Scientist: The starting design is a 73-residue minibinder, and its target is a bacterial CBS domain-containing protein.

Target: MAHTARILACDVIAVPPTDSVLAACRLMRDKRVGCVLVTEGGRIVGVFTERDLLTRVVPSELPPADTPVSAVMSKEVQSVGADEPVERVFELLSARRFRHVPIVEGGRPIGMVSLSDFAGILREVFAEEAYLRYFVDYCEARPQSR

Starting binder: SELEKEAVFLVAKAIFKSLSEGKDAIIYLNPELAEILSKIGEIEVDDDGNIIVVINAEKLFTLVNRRVKKKKQ

The two are predicted to dock like this:
Amino acid sequence: MAHTARILACDVIAVPPTDSVLAACRLMRDKRVGCVLVTEGGRIVGVFTERDLLTRVVPSELPPADTPVSAVMSKEVQSVGADEPVERVFELLSARRFRHVPIVEGGRPIGMVSLSDFAGILREVFAEEAYLRYFVDYCEARPQSR
Amino acid sequence: SELEKEAVFLVAKAIFKSLSEGKDAIIYLNPELAEILSKIGEIEVDDDGNIIVVINAEKLFTLVNRRVKKKKQ
Repeated sequence: MAHTARILACDVIAVPPTDSVLAACRLMRDKRVGCVLVTEGGRIVGVFTERDLLTRVVPSELPPADTPVSAVMSKEVQSVGADEPVERVFELLSARRFRHVPIVEGGRPIGMVSLSDFAGILREVFAEEAYLRYFVDYCEARPQSR
Repeated sequence: SELEKEAVFLVAKAIFKSLSEGKDAIIYLNPELAEILSKIGEIEVDDDGNIIVVINAEKLFTLVNRRVKKKKQ
């Protein structure tokens, strides 16, 4: 059975752009996710990640309770339509331009896929923990600016 | 090793192509990757005489679906 990206639909974890970094981090902790989508009017305007916390918030000594996610979020978000082939998601992740790929339908997010999600699939196929790290390392070794 | 990294990438690509097409994943075996690839699926010979590793499409869909459903928790 041929599958589209719709099979990757899951709960969408999102915040508005005016939410604080602290609120976003608490949501990430409580949902056990490494990122949240930032949405306005049901549309994606960015993504806030653990990397943004480590590279933008902490080094700049920004107060998390008083800093909106919109000030520090990543605005370069590439999504895949729910009716597109699943392979399109792999292409985006493997080009190492994006660590997180939202799945969208009618312009609205219906899911989010990360490198760690696919690492879990590879772990099951190889039955070997070390090999899943090769995939993640390979994807992360090629920065977006290539 | 670099060969192991190449094997993992080839398998990942084949998995997502399989899901998109609804067909078994097919990875062409070369002798340098045989040890790694022989563990992941069934070894077959195609009509052109190539040695291939085949991973069942239904198995792959089940693995992906299970992984996605874990995130819903």

How does it sit?

Colleague: It has no reliable placement on the target. All structures and binding outcomes here are computed, not measured. Each step makes replacements in the incumbent, the best design so far.

Scientist: L3K/V64K puts lysines in the binder's first and third helices, where neither old residue has a known partner. What does it do to predicted binding?

Colleague: It weakens it, so the start remains the incumbent. Placement is still uncertain, and no contacts explain the loss.

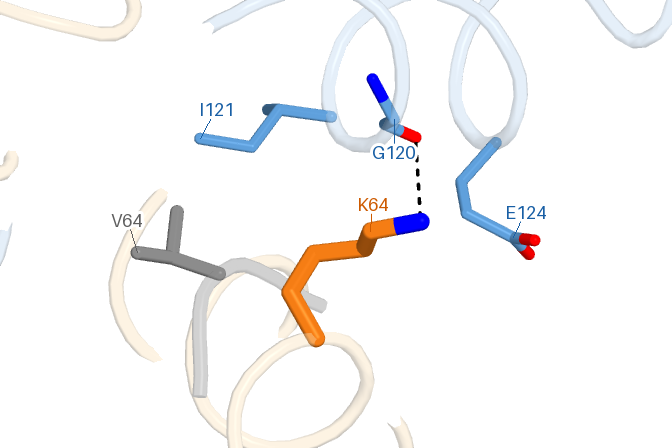
V64K, with the old binder overlaid on the new pose, shows the old side chain in gray, the new in orange, and target Gly120, Ile121 and Glu124 in blue. Only one of the repeated predictions is pictured each time, with dashes for its possible hydrogen bonds; only those that persist from model to model count as bonds in the text.

Scientist: S20V/E21Y makes two first-helix positions less polar. Does it push predicted affinity up or down?

Colleague: Down, and both are dropped. Without a dependable pose, I can't say why.

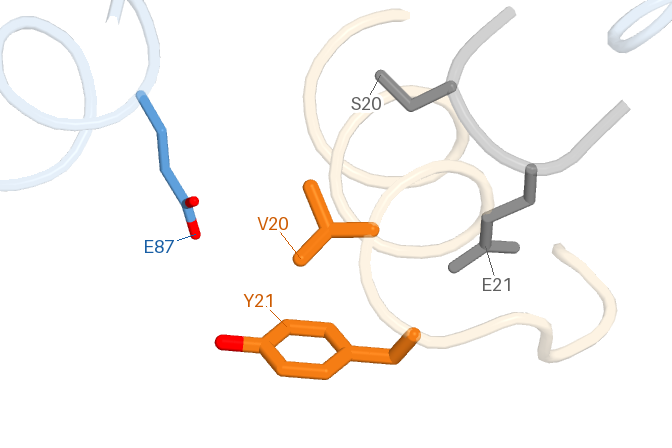
S20V/E21Y is overlaid near target Glu87.

Scientist: F9E/S20Q trades a ring for an acid and lengthens the serine in that helix. Is modelled binding preserved, improved or reduced?

Colleague: Reduced, so the start stays. Again there is no trustworthy interface to interpret.

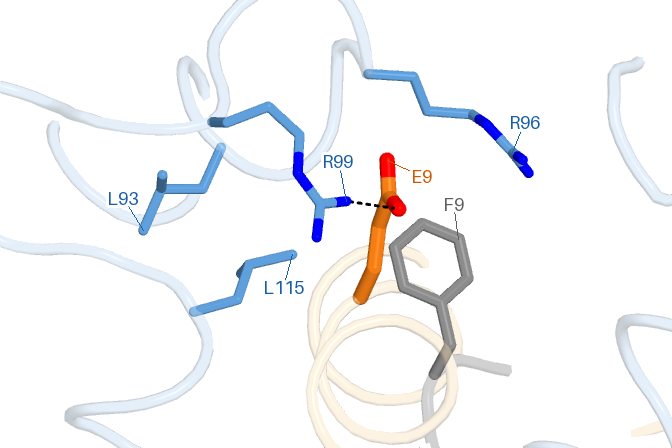
F9E is overlaid near target Leu93, Arg96, Arg99 and Leu115.

Scientist: K13E/R66I reverses a positive charge in the first helix and removes one from the third. Does it disrupt predicted association?

Colleague: Yes, and the pair is discarded. The binder remains unplaced, leaving the cause open.

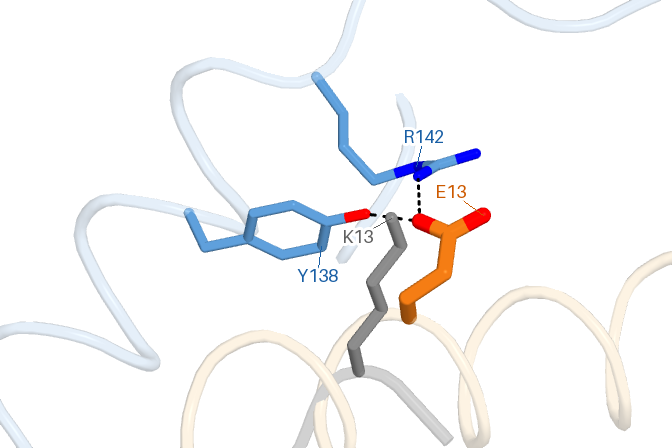
K13E is overlaid near target Tyr138 and Arg142.

Scientist: I40V/R67Y trims a second-helix side chain and swaps a third-helix arginine for tyrosine, at positions with no defined contacts. What does it do?

Colleague: It strengthens predicted binding and becomes the incumbent. A pose emerges, with binder Val40 against target Val125 and Phe126. Binder Tyr67 lies on target Asp117, Gly120 and Ile121 and hydrogen-bonds to the aspartate. The glycine probably leaves room for a flat ring, though either replacement could account for the gain.

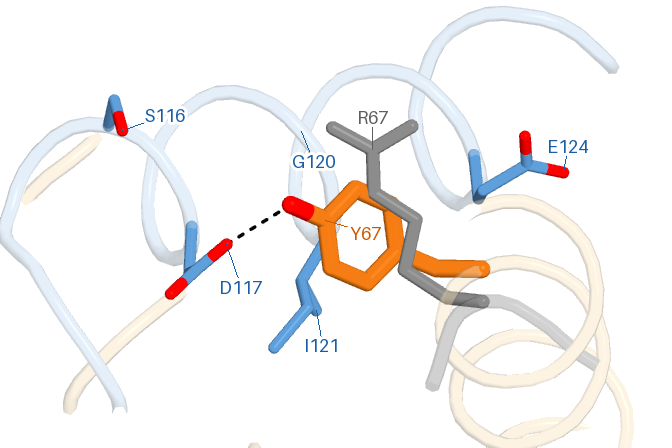
R67Y appears with target Ser116, Asp117, Gly120, Ile121 and Glu124.

Scientist: L33Q replaces a second-helix leucine that has no consistent target contact. Does expected affinity go up or down?

Colleague: Up, and it is kept. Binder Gln33 meets target Phe135, and the pose shifts. Binder Leu3 gains target Leu115 and Phe118, and binder Ala7 gains target Val136, while binder Ile36 and Val40 leave the target's Val125–Phe126 patch. Glutamine may suit a partly exposed position, but the repositioning could matter as much.

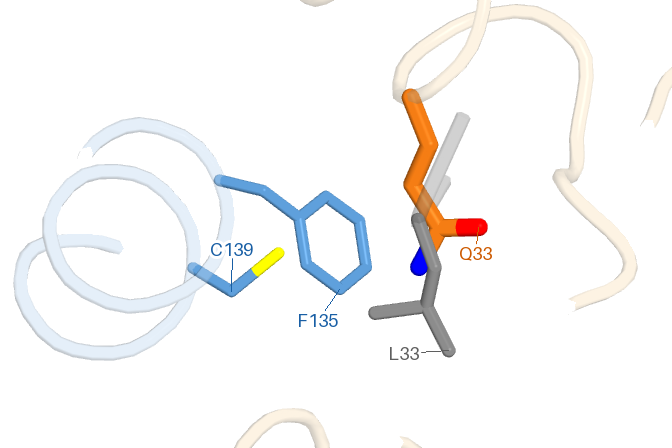
L33Q appears with target Phe135 and Cys139.

Scientist: In L19I/L37W, the first-helix leucine touches target His3 and Ile7, with a backbone hydrogen bond to His3. The second-helix leucine touches target Tyr131 and Phe135. Is binding preserved, improved or reduced?

Colleague: Reduced, in the prediction, so neither stays. Binder Ile19 keeps the bond but trades target Ile7 for Val86, while binder Trp37 adds target Leu132. Contacts disappear between binder Val53 and target Tyr131, and binder Leu63 and target Glu124. Altered branching or extra bulk may disturb nearby packing.

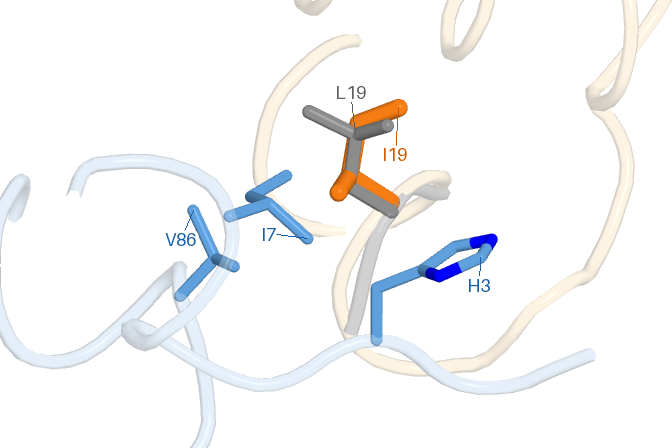
L19I appears with target His3, Ile7 and Val86.

Scientist: E6L/V53F replaces a first-helix glutamate with no regular partner and a third-strand valine resting on target Tyr131. Does it disrupt modelled association?

Colleague: Yes, and the incumbent stands. Binder Leu6 only grazes target Glu140, and binder Phe53 contacts target Leu132 instead. Binder Val8 gains contacts, but binder Leu3 loses target Leu115 and Phe118, and binder Leu10 loses target Phe135. The rearrangement seems to cost more than it returns.

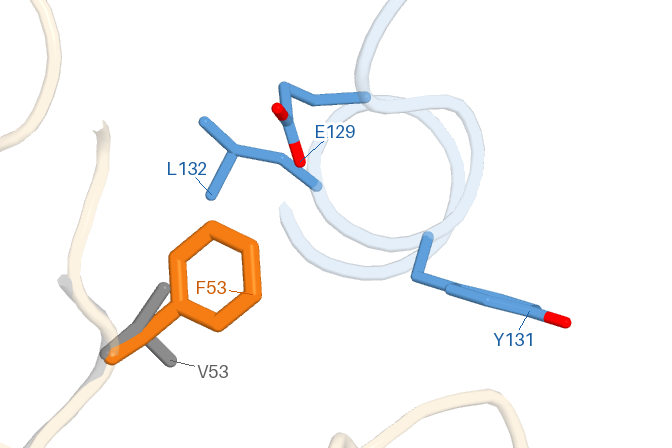
V53F appears with target Glu129, Tyr131 and Leu132.

Scientist: A57K/F61E adds charges to the third helix. The alanine has no lasting contact, while the phenylalanine leans on target His3 and Ile7. What happens to binding?

Colleague: It is predicted to strengthen, and both carry forward. Binder Glu61 hydrogen-bonds to target His3, while binder Lys57 finds no steady partner. Elsewhere, binder Glu4, Val8 and Val11 gain target Glu140, Val136 and Phe126, respectively, as some other first-helix contacts go. A polar partner plausibly suits the histidine, but neither replacement is tested alone.

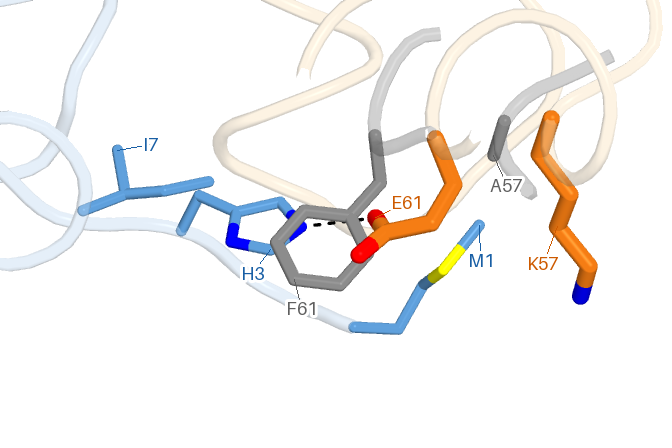
A57K/F61E appears with target Met1, His3 and Ile7.

Scientist: K59R changes a third-helix lysine that forms a salt bridge with target Glu129. Does predicted affinity move up or down?

Colleague: Neither direction, it seems, so lysine stays. Arginine keeps that bridge and adds another to target Glu128, plus a hydrogen bond to its backbone. However, binder Val64 and Val68 lose target Ile7, perhaps offsetting the gain.

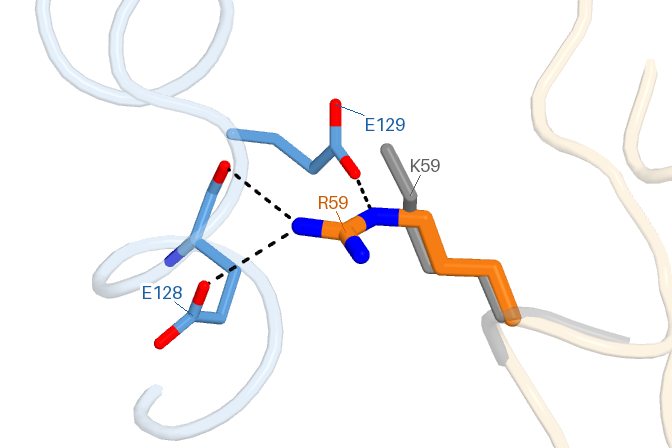
K59R appears with target Glu128 and Glu129.

Scientist: E21L/G22F sits where the first helix ends in a loop. The glutamate brushes target Ala2, and the glycine brushes target Met1 and Ala2. Is modelled binding preserved, improved or reduced?

Colleague: Greatly reduced, and the pair is dropped. The binder no longer has a reliable pose. The turn may need glycine's backbone freedom, although the leucine could also contribute.

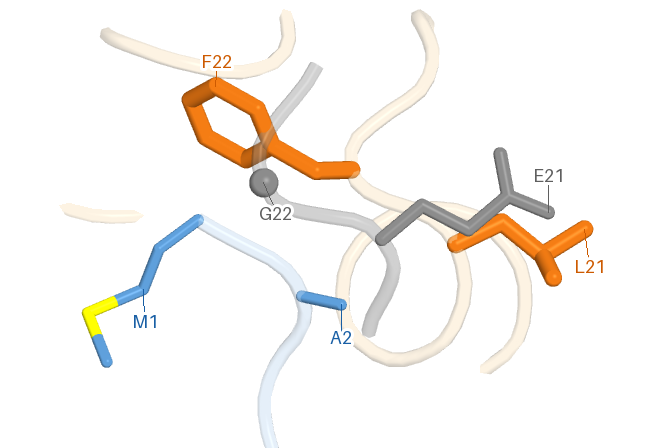
E21L/G22F appears with target Met1 and Ala2.

Scientist: E21K reverses the charge of that same glutamate beside target Ala2. Does it disrupt predicted association?

Colleague: Yes, so glutamate stays. Lysine also just skims the alanine, while binder Ile27 loses target Leu132 and binder Val68 loses target Ile7. The local contacts don't explain this.

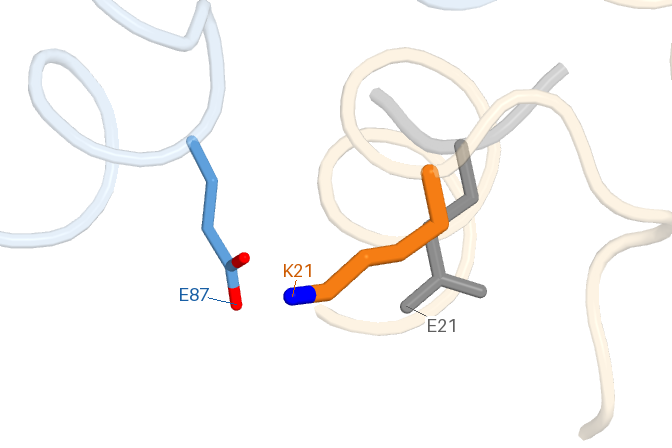
E21K appears with target Glu87.

Scientist: L37F/Y67E changes the leucine on target Tyr131 and Phe135, and the tyrosine on target Leu8, Asp117, Gly120 and Ile121. What does it do to expected binding?

Colleague: It weakens it greatly, and neither is kept. The pose shifts, with binder Phe37 on target Phe126 and Tyr131. Binder Glu67 retains only target Gly120 and Ile121, losing the hydrogen bond to Asp117. An acid near that aspartate is probably unfavorable, but its effect isn't isolated.

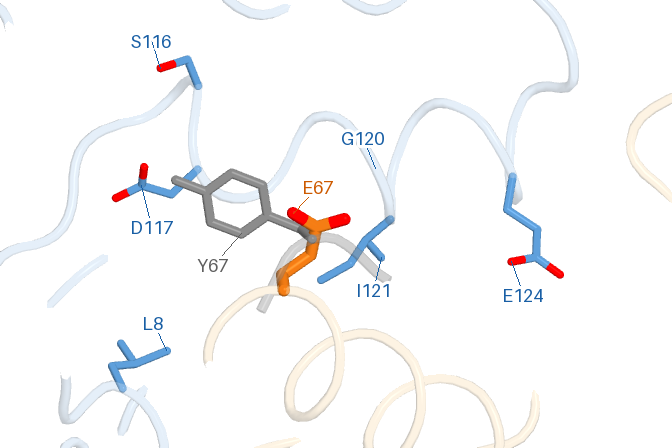
Y67E appears with target Leu8, Ser116, Asp117, Gly120, Ile121 and Glu124.

Scientist: G41M replaces the loop glycine after the second helix, which scarcely reaches target Tyr131. Is predicted affinity pushed up or down?

Colleague: Down, so glycine stays. Methionine settles on target Phe126 and the binder moves. Its Glu4 and Lys5 meet target Tyr134, while its Glu4, Ala7 and Val8 lose target Glu140, Cys139 and Val136. Accommodating the side chain apparently displaces the first helix.

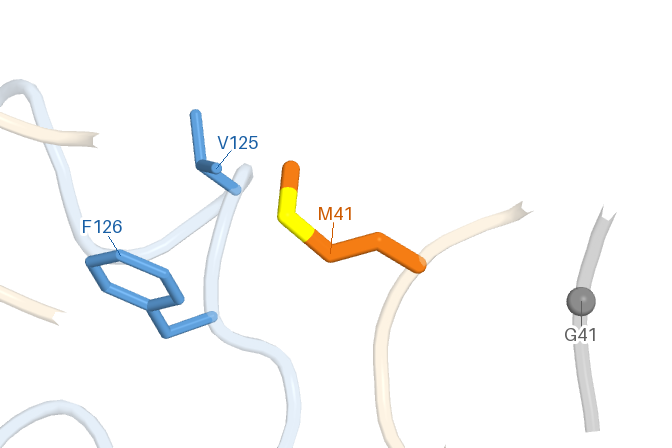
G41M is overlaid near target Val125 and Phe126.

Scientist: S20N changes the first-helix serine that hydrogen-bonds to the backbone of target Val86 and Glu87. Is computed binding preserved, improved or reduced?

Colleague: Sharply reduced, and serine stays. Asparagine touches target Pro85 but makes neither bond, and binder Phe16 loses target Leu122. The site likely fits a short hydroxyl better than a longer amide.

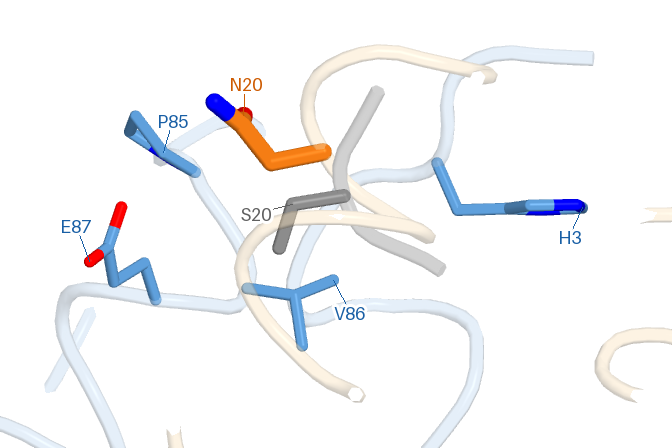
S20N appears with target His3, Pro85, Val86 and Glu87.

Scientist: K13Y replaces the first-helix lysine that forms a salt bridge with target Glu91. Does it disrupt modelled association?

Colleague: Yes, severely, so it is discarded. Tyrosine rests against target Glu87 and Glu91 without pairing charges, and binder Ser20 loses its bonds to the target backbone. Both losses probably matter.

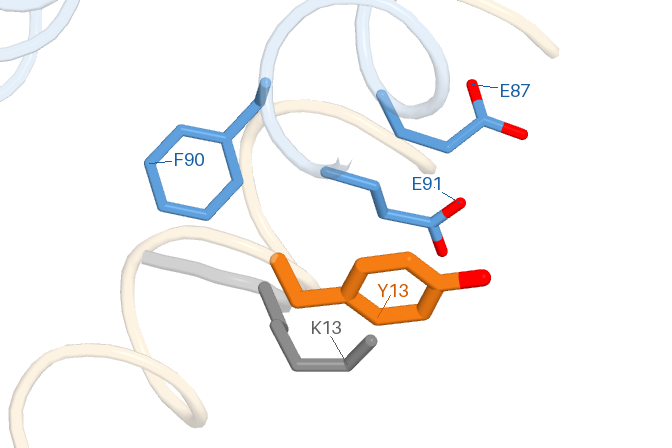
K13Y appears with target Glu87, Phe90 and Glu91.

Scientist: L19D changes the leucine that lies against target His3 and shares a backbone hydrogen bond with it. What does that do?

Colleague: Predicted binding weakens greatly, and leucine stays. No dependable pose remains. Aspartate is charged and a poor helix former, so it may spoil both the packing and the backbone geometry.

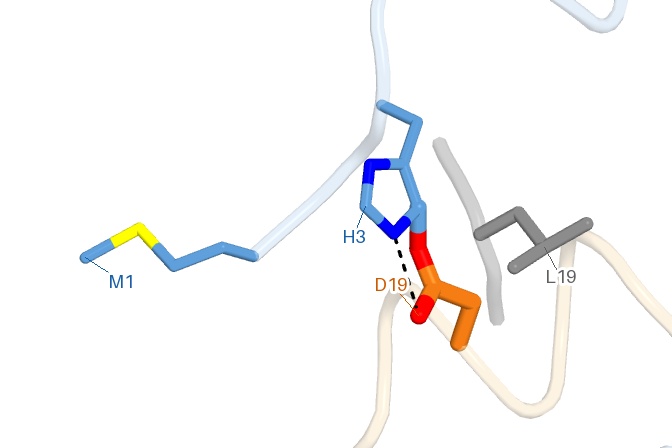
L19D appears with target Met1 and His3.

Scientist: E21K/G41M combines two earlier replacements, at positions lightly touching target Ala2 and Tyr131. Does expected affinity go up or down?

Colleague: Far down, so the incumbent holds. The lysine still grazes target Ala2, the methionine meets target Phe126, and the first helix shifts toward target Tyr134. Their separate penalties appear to accumulate.

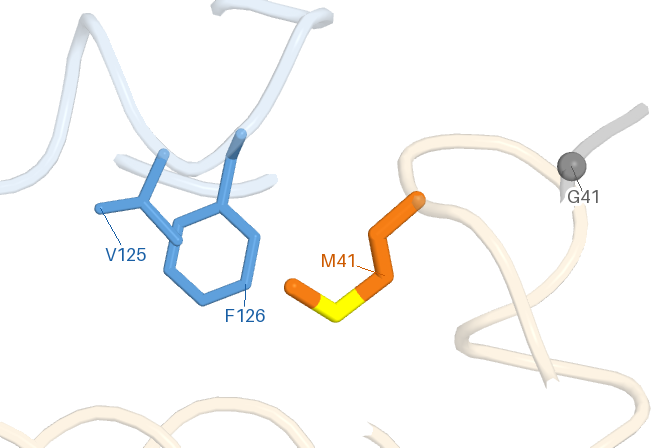
G41M, from E21K/G41M, is overlaid near target Val125 and Phe126.

Scientist: P31E/G41M changes that glycine near target Tyr131 along with a second-helix proline lacking any stable target contact. Is predicted binding preserved, improved or reduced?

Colleague: Reduced, and both are dropped. Binder Glu31 finds no steady partner, while methionine again reaches target Phe126 in a shifted pose. This resembles G41M alone, suggesting that methionine drives the loss.

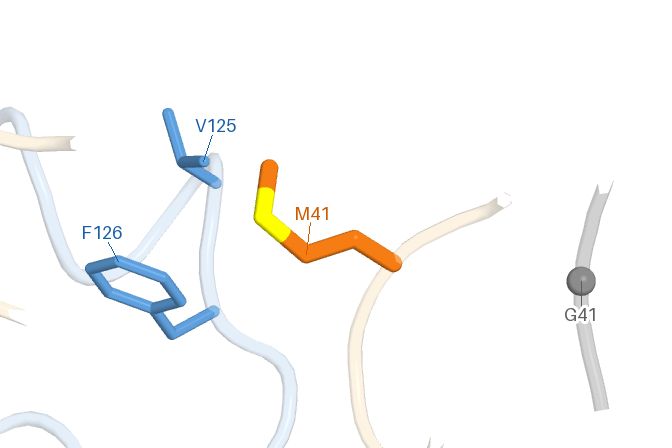
G41M, from P31E/G41M, is overlaid near target Val125 and Phe126.

Scientist: Which design is best overall?

Colleague: The incumbent carrying L33Q/I40V/A57K/F61E/R67Y. Its predicted binding is far better than the start's, and its interface is confidently modelled.

Final binder: SELEKEAVFLVAKAIFKSLSEGKDAIIYLNPEQAEILSKVGEIEVDDDGNIIVVINKEKLETLVNRYVKKKKQ

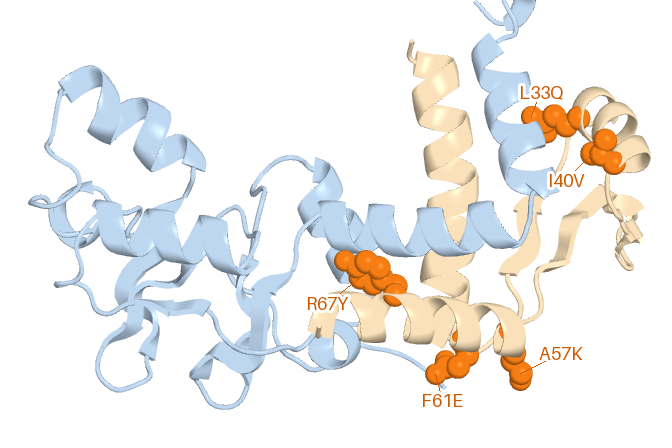
The final complex shows the target in pale blue and the binder in pale orange, with side chains that differ from the start as orange spheres.

Scientist: What does this target want from a binder?

Colleague: The predictions favor a hydrophobic first-helix face, with binder Phe16 among target Val86, Phe90, Phe118, Ile121 and Leu122. Beside it, they favor specific binder side chains: Lys13 to pair with target Glu91, Leu19 against target His3, and small Ser20 to bond to the target backbone. Binder Gln33, Ile36, Leu37 and Val40 cover the target's aromatic stretch from Tyr131 to Tyr138.

On the third helix, they favor a hydrogen-bonding ring at binder position 67 for target Asp117, and a polar partner at 61 for target His3, though both arrived in paired steps. Binder Lys59, Arg66, Lys70 and Lys71 supply positive charges for the target's acids.

They disfavor bulk at binder Gly41, charge reversal at Glu21, and anything that breaks Ser20's bonds. Less certainly, because the replacements came in pairs, they disfavor rings at binder positions 22, 37 and 53. A new contact seems to help little when it dislodges the packing already there.